The binder covers a mostly helical surface of a bacterial hydrolase, where arginines mingle with leucines and glutamines beside a few loops.

Target sequence: MPRTTLVLLPGLINTRRVFEHQIEALSDIADCIVPEPWHHETMGAMAEAALAMAPPTFALGGFSMGGYVAFEMLRRASHRVERLALIDTQAVPDSAESTKRRRALLDQAKVGRFRGVQRTLLPQLVHQRHIDDAAIAQPIFDMAQEIGADGFVREQRAIIDRADSRHLLVDIDVPTVVIVGRQDQVTPLPRSQEMAADIANSRLVVLEECGHMSPLERPAEVTEALRRWLSQ

The starting design, a 74-residue minibinder: MDLVVMEAVAIIGNEDISDEEKRKQIEELAKKYPEYAKEINDLFDKIMKAGFKNLSELYNFLLKISGGKFKVFP

Predicted complex (target, then binder):
Amino acid sequence: MPRTTLVLLPGLINTRRVFEHQIEALSDIADCIVPEPWHHETMGAMAEAALAMAPPTFALGGFSMGGYVAFEMLRRASHRVERLALIDTQAVPDSAESTKRRRALLDQAKVGRFRGVQRTLLPQLVHQRHIDDAAIAQPIFDMAQEIGADGFVREQRAIIDRADSRHLLVDIDVPTVVIVGRQDQVTPLPRSQEMAADIANSRLVVLEECGHMSPLERPAEVTEALRRWLSQ
Amino acid sequence: MDLVVMEAVAIIGNEDISDEEKRKQIEELAKKYPEYAKEINDLFDKIMKAGFKNLSELYNFLLKISGGKFKVFP
């Protein structure tokens, strides 16, 4: 029957608002479910909660941290996933340097500096031309405030402890789209190129003048990539 | 150095505290990292004196003083 359920996993300190343009635009062909990972502090708990919300089979999209949750869902229940979208994400675990930087941000958030942490993050989350674009920046700040420092800490712990997911890529045989902003400084283009190279039934979509926050920075282009992917 | 700069910017960007409290926290940071104390205080003074209008100006300033090496994400 015609409508697909699309489970969309948001990124670090993101609510469903990160996907609001896609949810609205794709409502003609998909019923979107957006889990809330900030209530959990492990990828496993995030994955189990998302699987419990989902119907027996579904399309799965993961943005940034949400891609890490998606890999954990594939470890647990790959037979339930009909098609996969990997958006501004990566399959590698953190380097030691990345873990050190996450712990530094986590420490600052714990001592009441979470708003300052958010201001530190934004300029590198988006394309340089979008840093002062309130239509892009304000939702990012609003989502972070809604989730709060405690949610940030839980999500960061899960990210730090996540497993290497590179070995899963060759086993993914469903229609897959890999979407990345060319200027993504958080999960750079080579990470998406690696995933697309190892996933046999995949297409790589590189978005121009776009940083890490592609659903907000290039909403029409992300929507079109997802629409094409859902219609495959 | 990058981590010290990140901590300083987290203090300065905290909209929930006064400029006086930011100064106090910057002084404590300088005590925590005495070998960078001059750099920490100079950074704070330059940011507060410059009166940056937006995050883009602040970020470009941080890149300039770091020789392009300031990064939150490696």

All structures and binding effects described here are computed, and none is measured. Each mutant is made from the baseline, the best design so far, and compared with it.

## Mutant 1

The starting design has no reliably modelled position on the target. What does E15W, in a binder loop, do?

The ranking is about the same, and the edit is dropped. Trading charge for an aromatic ring leaves the placement uncertain.

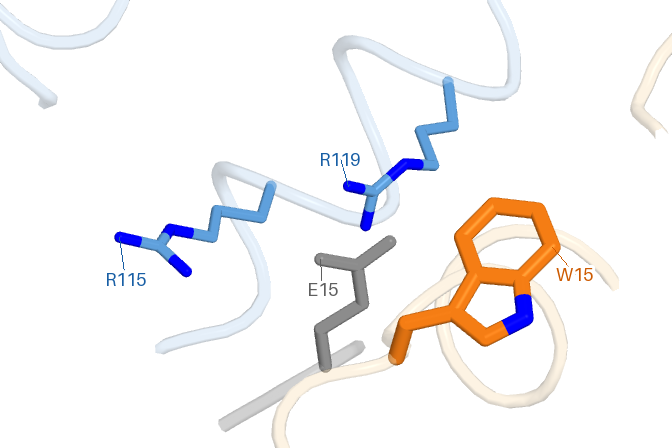
E15W near target Arg115 and Arg119, with the old side chain gray, the new one orange and target residues blue. In every panel, a dashed line is a polar contact in that particular model; the text goes by what most predictions agree on, which may be fewer bonds.

## Mutant 2

The binder's C-terminal loop holds Phe73, also without dependable contacts. How does F73I fare?

It ranks far better and becomes the baseline. The binder now docks, with Ile73 against target Gln124, Gln185 and Val186. A branched aliphatic chain probably fits here more easily than a broad ring.

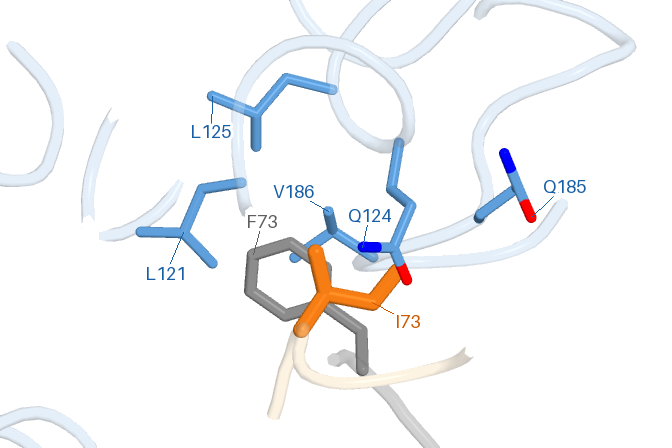
F73I with target Gln124, Gln185 and Val186.

## Mutant 3

In binder helix 1, Glu7 touches target Gln108 and forms a salt bridge with Arg113, while Val9 meets target Thr120. Binder loop residue Asn54 touches target Asp132. What follows from E7L, V9M and N54D?

Predicted affinity is far lower, and docking becomes uncertain. Losing the salt bridge or putting an acid beside target Asp132 could contribute.

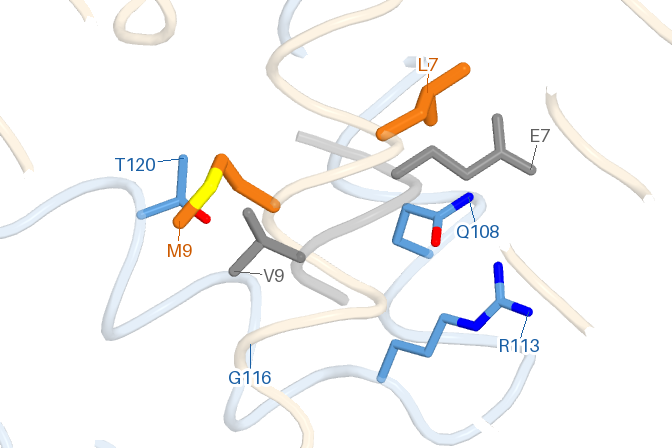
E7L and V9M with target Gln108, Arg113 and Thr120.

## Mutant 4

Binder Met6 (helix 1) touches target Ala104, Leu105, Gln108 and Thr120. Binder Leu55 (helix 4) meets target Arg119, Leu122 and Phe141, and its backbone hydrogen-bonds to Asp132. The binder's terminal Pro74 meets target Ser98, Arg102 and Leu105. What about M6I, L55P and P74Q?

The mutant ranks far worse. Binder Ile6 contacts target Arg101, Ala104 and Leu105, binder Gln74 reaches target Arg101, Val186 and Pro188, and binder Pro55 keeps only target Arg119. Proline cannot donate a backbone hydrogen bond, making L55P a suspect, though no edit is isolated.

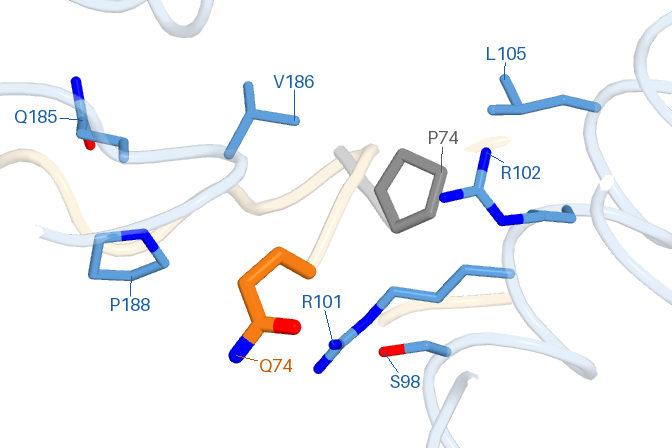
P74Q with target Arg101, Val186 and Pro188.

## Mutant 5

Binder Lys46, in helix 3, has no lasting target contact. Does K46Q matter?

Predicted affinity is essentially unchanged, and the baseline stays. Glutamine finds no steady partner either, presumably being too far away.

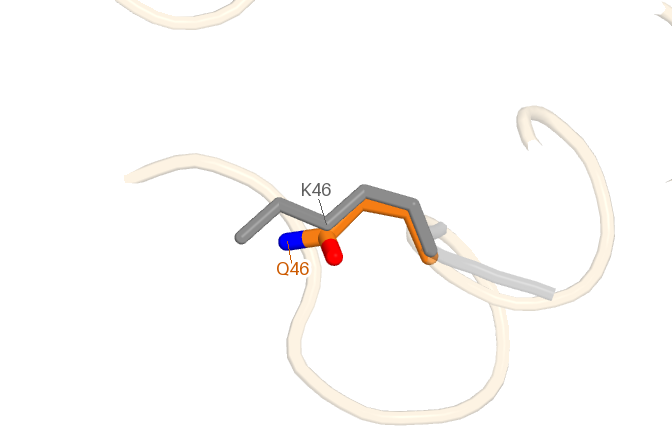
K46Q, with no target residue near enough to draw.

## Mutant 6

Binder Tyr59, in helix 4, rests against target Pro123 and Gln124. What does Y59S do?

It underperforms badly in silico, with no dependable placement. Serine keeps a hydroxyl but is probably too short to replace the ring's packing.

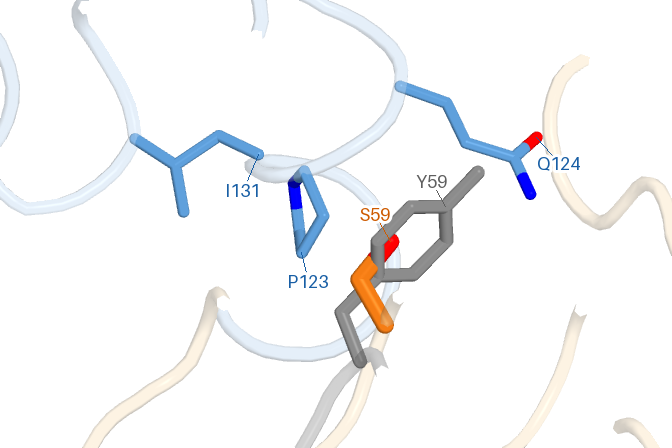
Y59S with target Pro123 and Gln124.

## Mutant 7

Binder Ile73 lies against target Gln124, Gln185 and Val186. How does I73A compare?

The mutant is predicted to bind far more weakly, and its position becomes uncertain. Alanine likely leaves too much of the site unfilled.

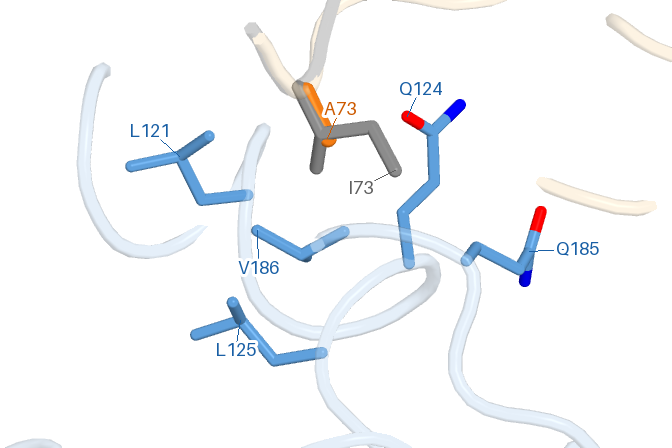
I73A with target Gln124, Gln185 and Val186.

## Mutant 8

Y59F removes the hydroxyl from the binder ring that touches target Pro123 and Gln124. What happens?

It ranks far worse. Phenylalanine keeps those contacts, so they do not explain the drop. Elsewhere, binder Phe70 leaves target Thr120 and binder Asp2 pairs with target Arg101. Taken with Y59S, this suggests that ring and hydroxyl both matter.

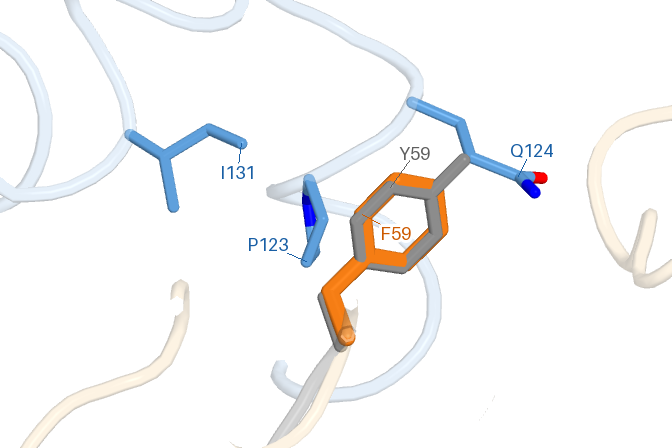
Y59F with target Pro123 and Gln124.

## Mutant 9

In the binder's tail, Val72 touches target Thr120 and hydrogen-bonds through its backbone to Gln124. Binder Ile73 sits by target Val186, and binder Pro74 by target Leu105. What comes of V72F, I73F and P74V?

Predicted affinity is much lower, with no trustworthy docking. Adjacent rings may crowd the tail, although the edits cannot be separated.

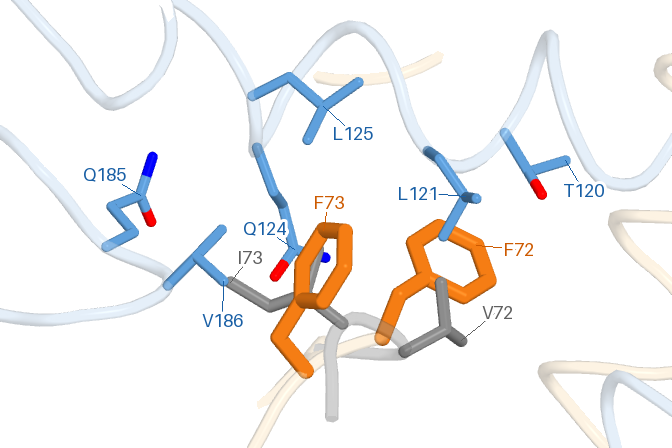
V72F and I73F with target Thr120, Gln124 and Val186.

## Mutant 10

L55M, I73F and P74I replace binder residues whose target partners include Leu122, Val186 and Leu105, respectively. Where does this mutant rank?

It ranks far worse and has no settled position. Undoing the earlier F73I gain is a plausible cause, but the other edits may contribute.

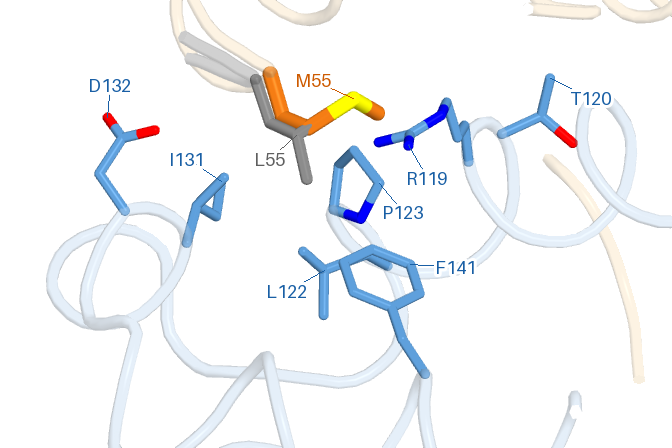
L55M with target Arg119, Leu122 and Phe141.

## Mutant 11

What if Y59V replaces the binder tyrosine lying on target Pro123 and Gln124?

Binding is predicted to be far weaker, and the placement is unreliable. Valine lacks both ring and hydroxyl, which fits the inference that this position needs them together.

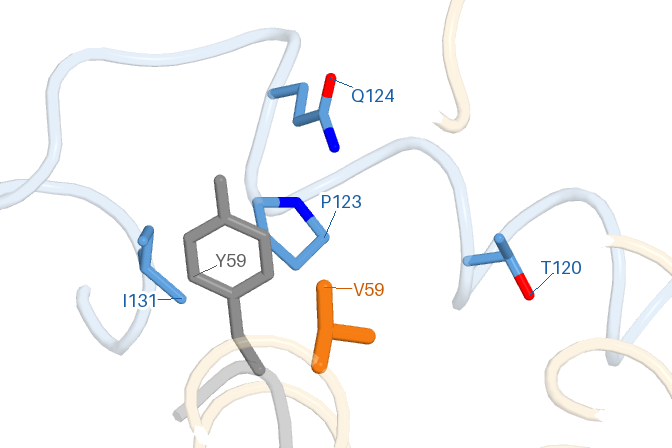
Y59V with target Pro123 and Gln124.

## Mutant 12

Binder Met6 spans target Ala104, Leu105, Gln108 and Thr120, binder Glu15 forms a salt bridge with target Arg115, and binder Ile73 adjoins target Val186. How do M6I, E15L and I73F fare?

Together they underperform by a wide margin in silico. Binder Ile6 shifts toward target Arg101, and binder Leu15 touches target Arg119 but cannot form a salt bridge. Binder Phe73 meets target Leu121, Gln124, Leu125 and Val186, so the ring can be accommodated, perhaps at a cost elsewhere: binder Leu55 loses target Phe141.

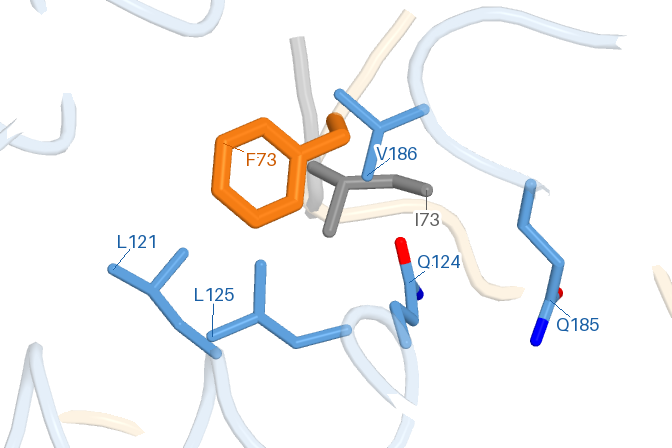
I73F with target Leu121, Gln124, Leu125 and Val186.

## Mutant 13

Binder Leu3 (helix 1), Glu15 and Phe70 (both in loops) contact target Ala104, Arg115 and Thr120, respectively. What is the effect of L3D, E15D and F70H?

The mutant ranks far worse and no longer docks convincingly. More polar side chains may spoil the packing, and the shorter acid may reach its arginine poorly.

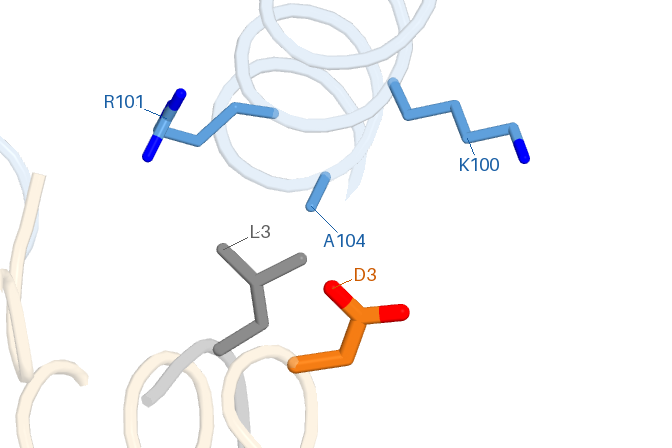
L3D with target Lys100, Arg101 and Ala104.

## Mutant 14

Binder Val9 and Ile73 touch target Thr120 and Val186, respectively, while Ser56 in binder helix 4 hydrogen-bonds to target Asp132. What do V9H, S56N and I73L bring?

Predicted affinity is far lower, with no clear placement. Crowding at target Thr120 or disturbed bonding to Asp132 is possible, but this mutant cannot assign blame.

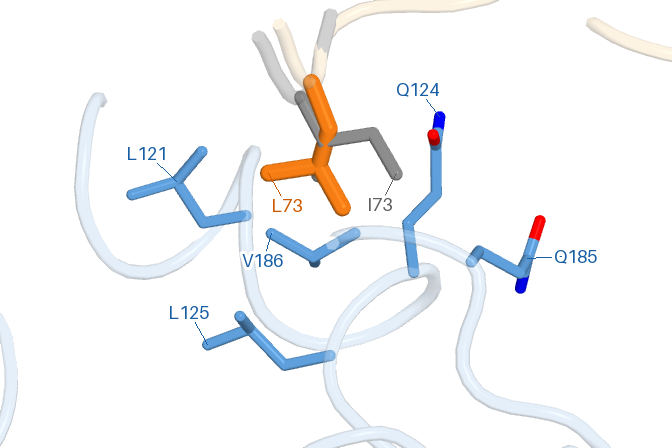
I73L with target Gln124, Gln185 and Val186.

## Mutant 15

In binder helix 1, Ala10 touches target Arg113 and Gly13 has no steady partner. Binder Pro74 lies on target Ser98, Arg102 and Leu105. What about A10V, G13Q and P74Q?

This mutant far outperforms the baseline in silico and replaces it. Binder Val10 spreads over target Gln108, Arg113, Gly116, Val117 and Thr120, and binder Gln13 reaches target Gly116 and Arg119. Binder Gln74 hydrogen-bonds to the target backbone at Gln185 and Val186 and touches Pro188. Binder Glu15 also gains a salt bridge to target Arg119.

Fuller helix packing and a polar tail anchor may both help. No edit earns sole credit, and P74Q also appears in the much lower-ranked mutant 4.

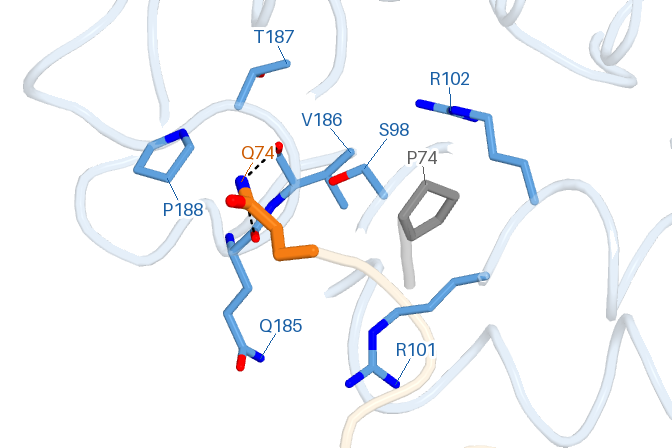
P74Q with target Gln185, Val186 and Pro188.

## Mutant 16

Binder Ile11, in helix 1, leans on target Arg113. How does I11P compare?

It ranks worse. Proline only grazes target Gln108, and binder Asp2 loses its salt bridge with target Arg101. A distorted helix is a likely reason.

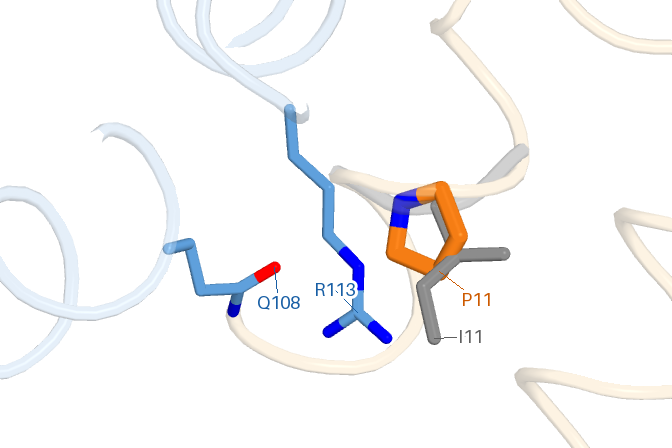
I11P with target Gln108 and Arg113.

## Mutant 17

Binder Met6 now rests on target Leu105. What does M6Y change?

The mutant is predicted to bind more weakly. Tyrosine lies on target Arg101 instead, and that arginine's salt bridge with binder Asp2 disappears, as does binder Val9's contact with target Thr120. Despite gains elsewhere, the bulky ring may displace the helix.

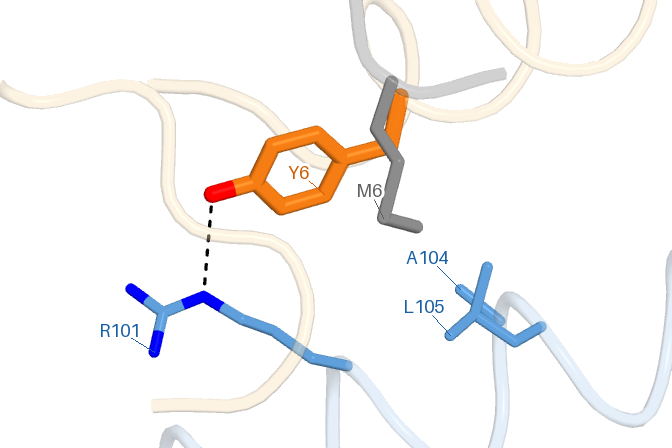
M6Y with target Arg101 and Leu105.

## Mutant 18

Binder Ile73 now touches target Leu121, Gln124, Leu125 and Val186, with a backbone hydrogen bond to Gln124. What does I73L do alone?

It ranks about level, so isoleucine stays. Leucine keeps the hydrogen bond and settles against target Arg102, Leu105 and Leu121, apparently exchanging one patch for a comparable one.

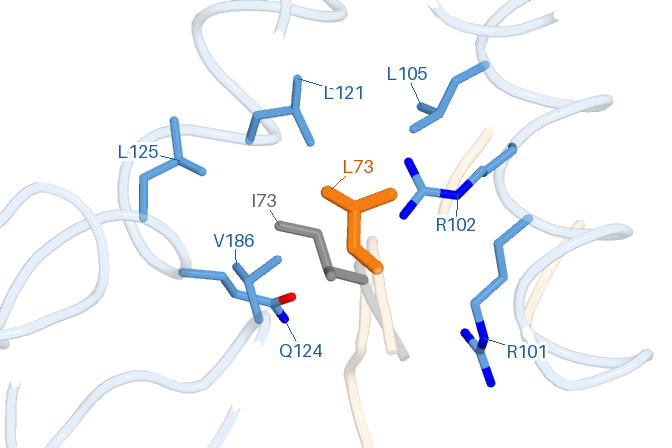
I73L with target Arg102, Leu105, Leu121 and Gln124.

## The design and its target

The best design overall is mutant 15, carrying A10V, G13Q, F73I and P74Q: MDLVVMEAVVIIQNEDISDEEKRKQIEELAKKYPEYAKEINDLFDKIMKAGFKNLSELYNFLLKISGGKFKVIQ

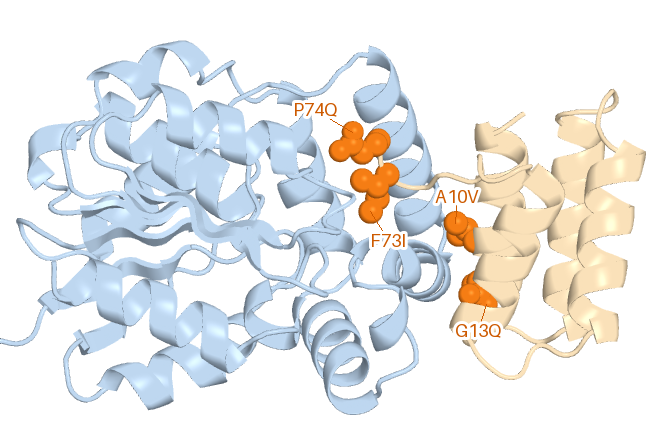
The final complex, with the target pale blue, the binder pale orange and side chains that differ from the start as orange spheres.

The predictions favor a medium-sized aliphatic side chain at binder position 73, isoleucine or leucine over alanine or phenylalanine, with the tail's backbone bonded to target Gln124. At binder position 59 they favor tyrosine over serine, valine and even phenylalanine. In helix 1, they prefer Met6 to tyrosine and Ile11 to proline.

Grouped edits and modelled contacts give less certain support to binder Val9, Val10 and Gln13 along the target's Gly116 to Thr120 stretch, binder Leu55 and Ser56 beside target Asp132, and binder Gln74 bonding to the target's loop backbone. They also favor acids at binder positions 2, 15 and 16, facing target Arg101, Arg115 and Arg119. Designs that put proline in a contacting helix, remove charge pairs or load the tail with aromatic rings are predicted to bind more weakly.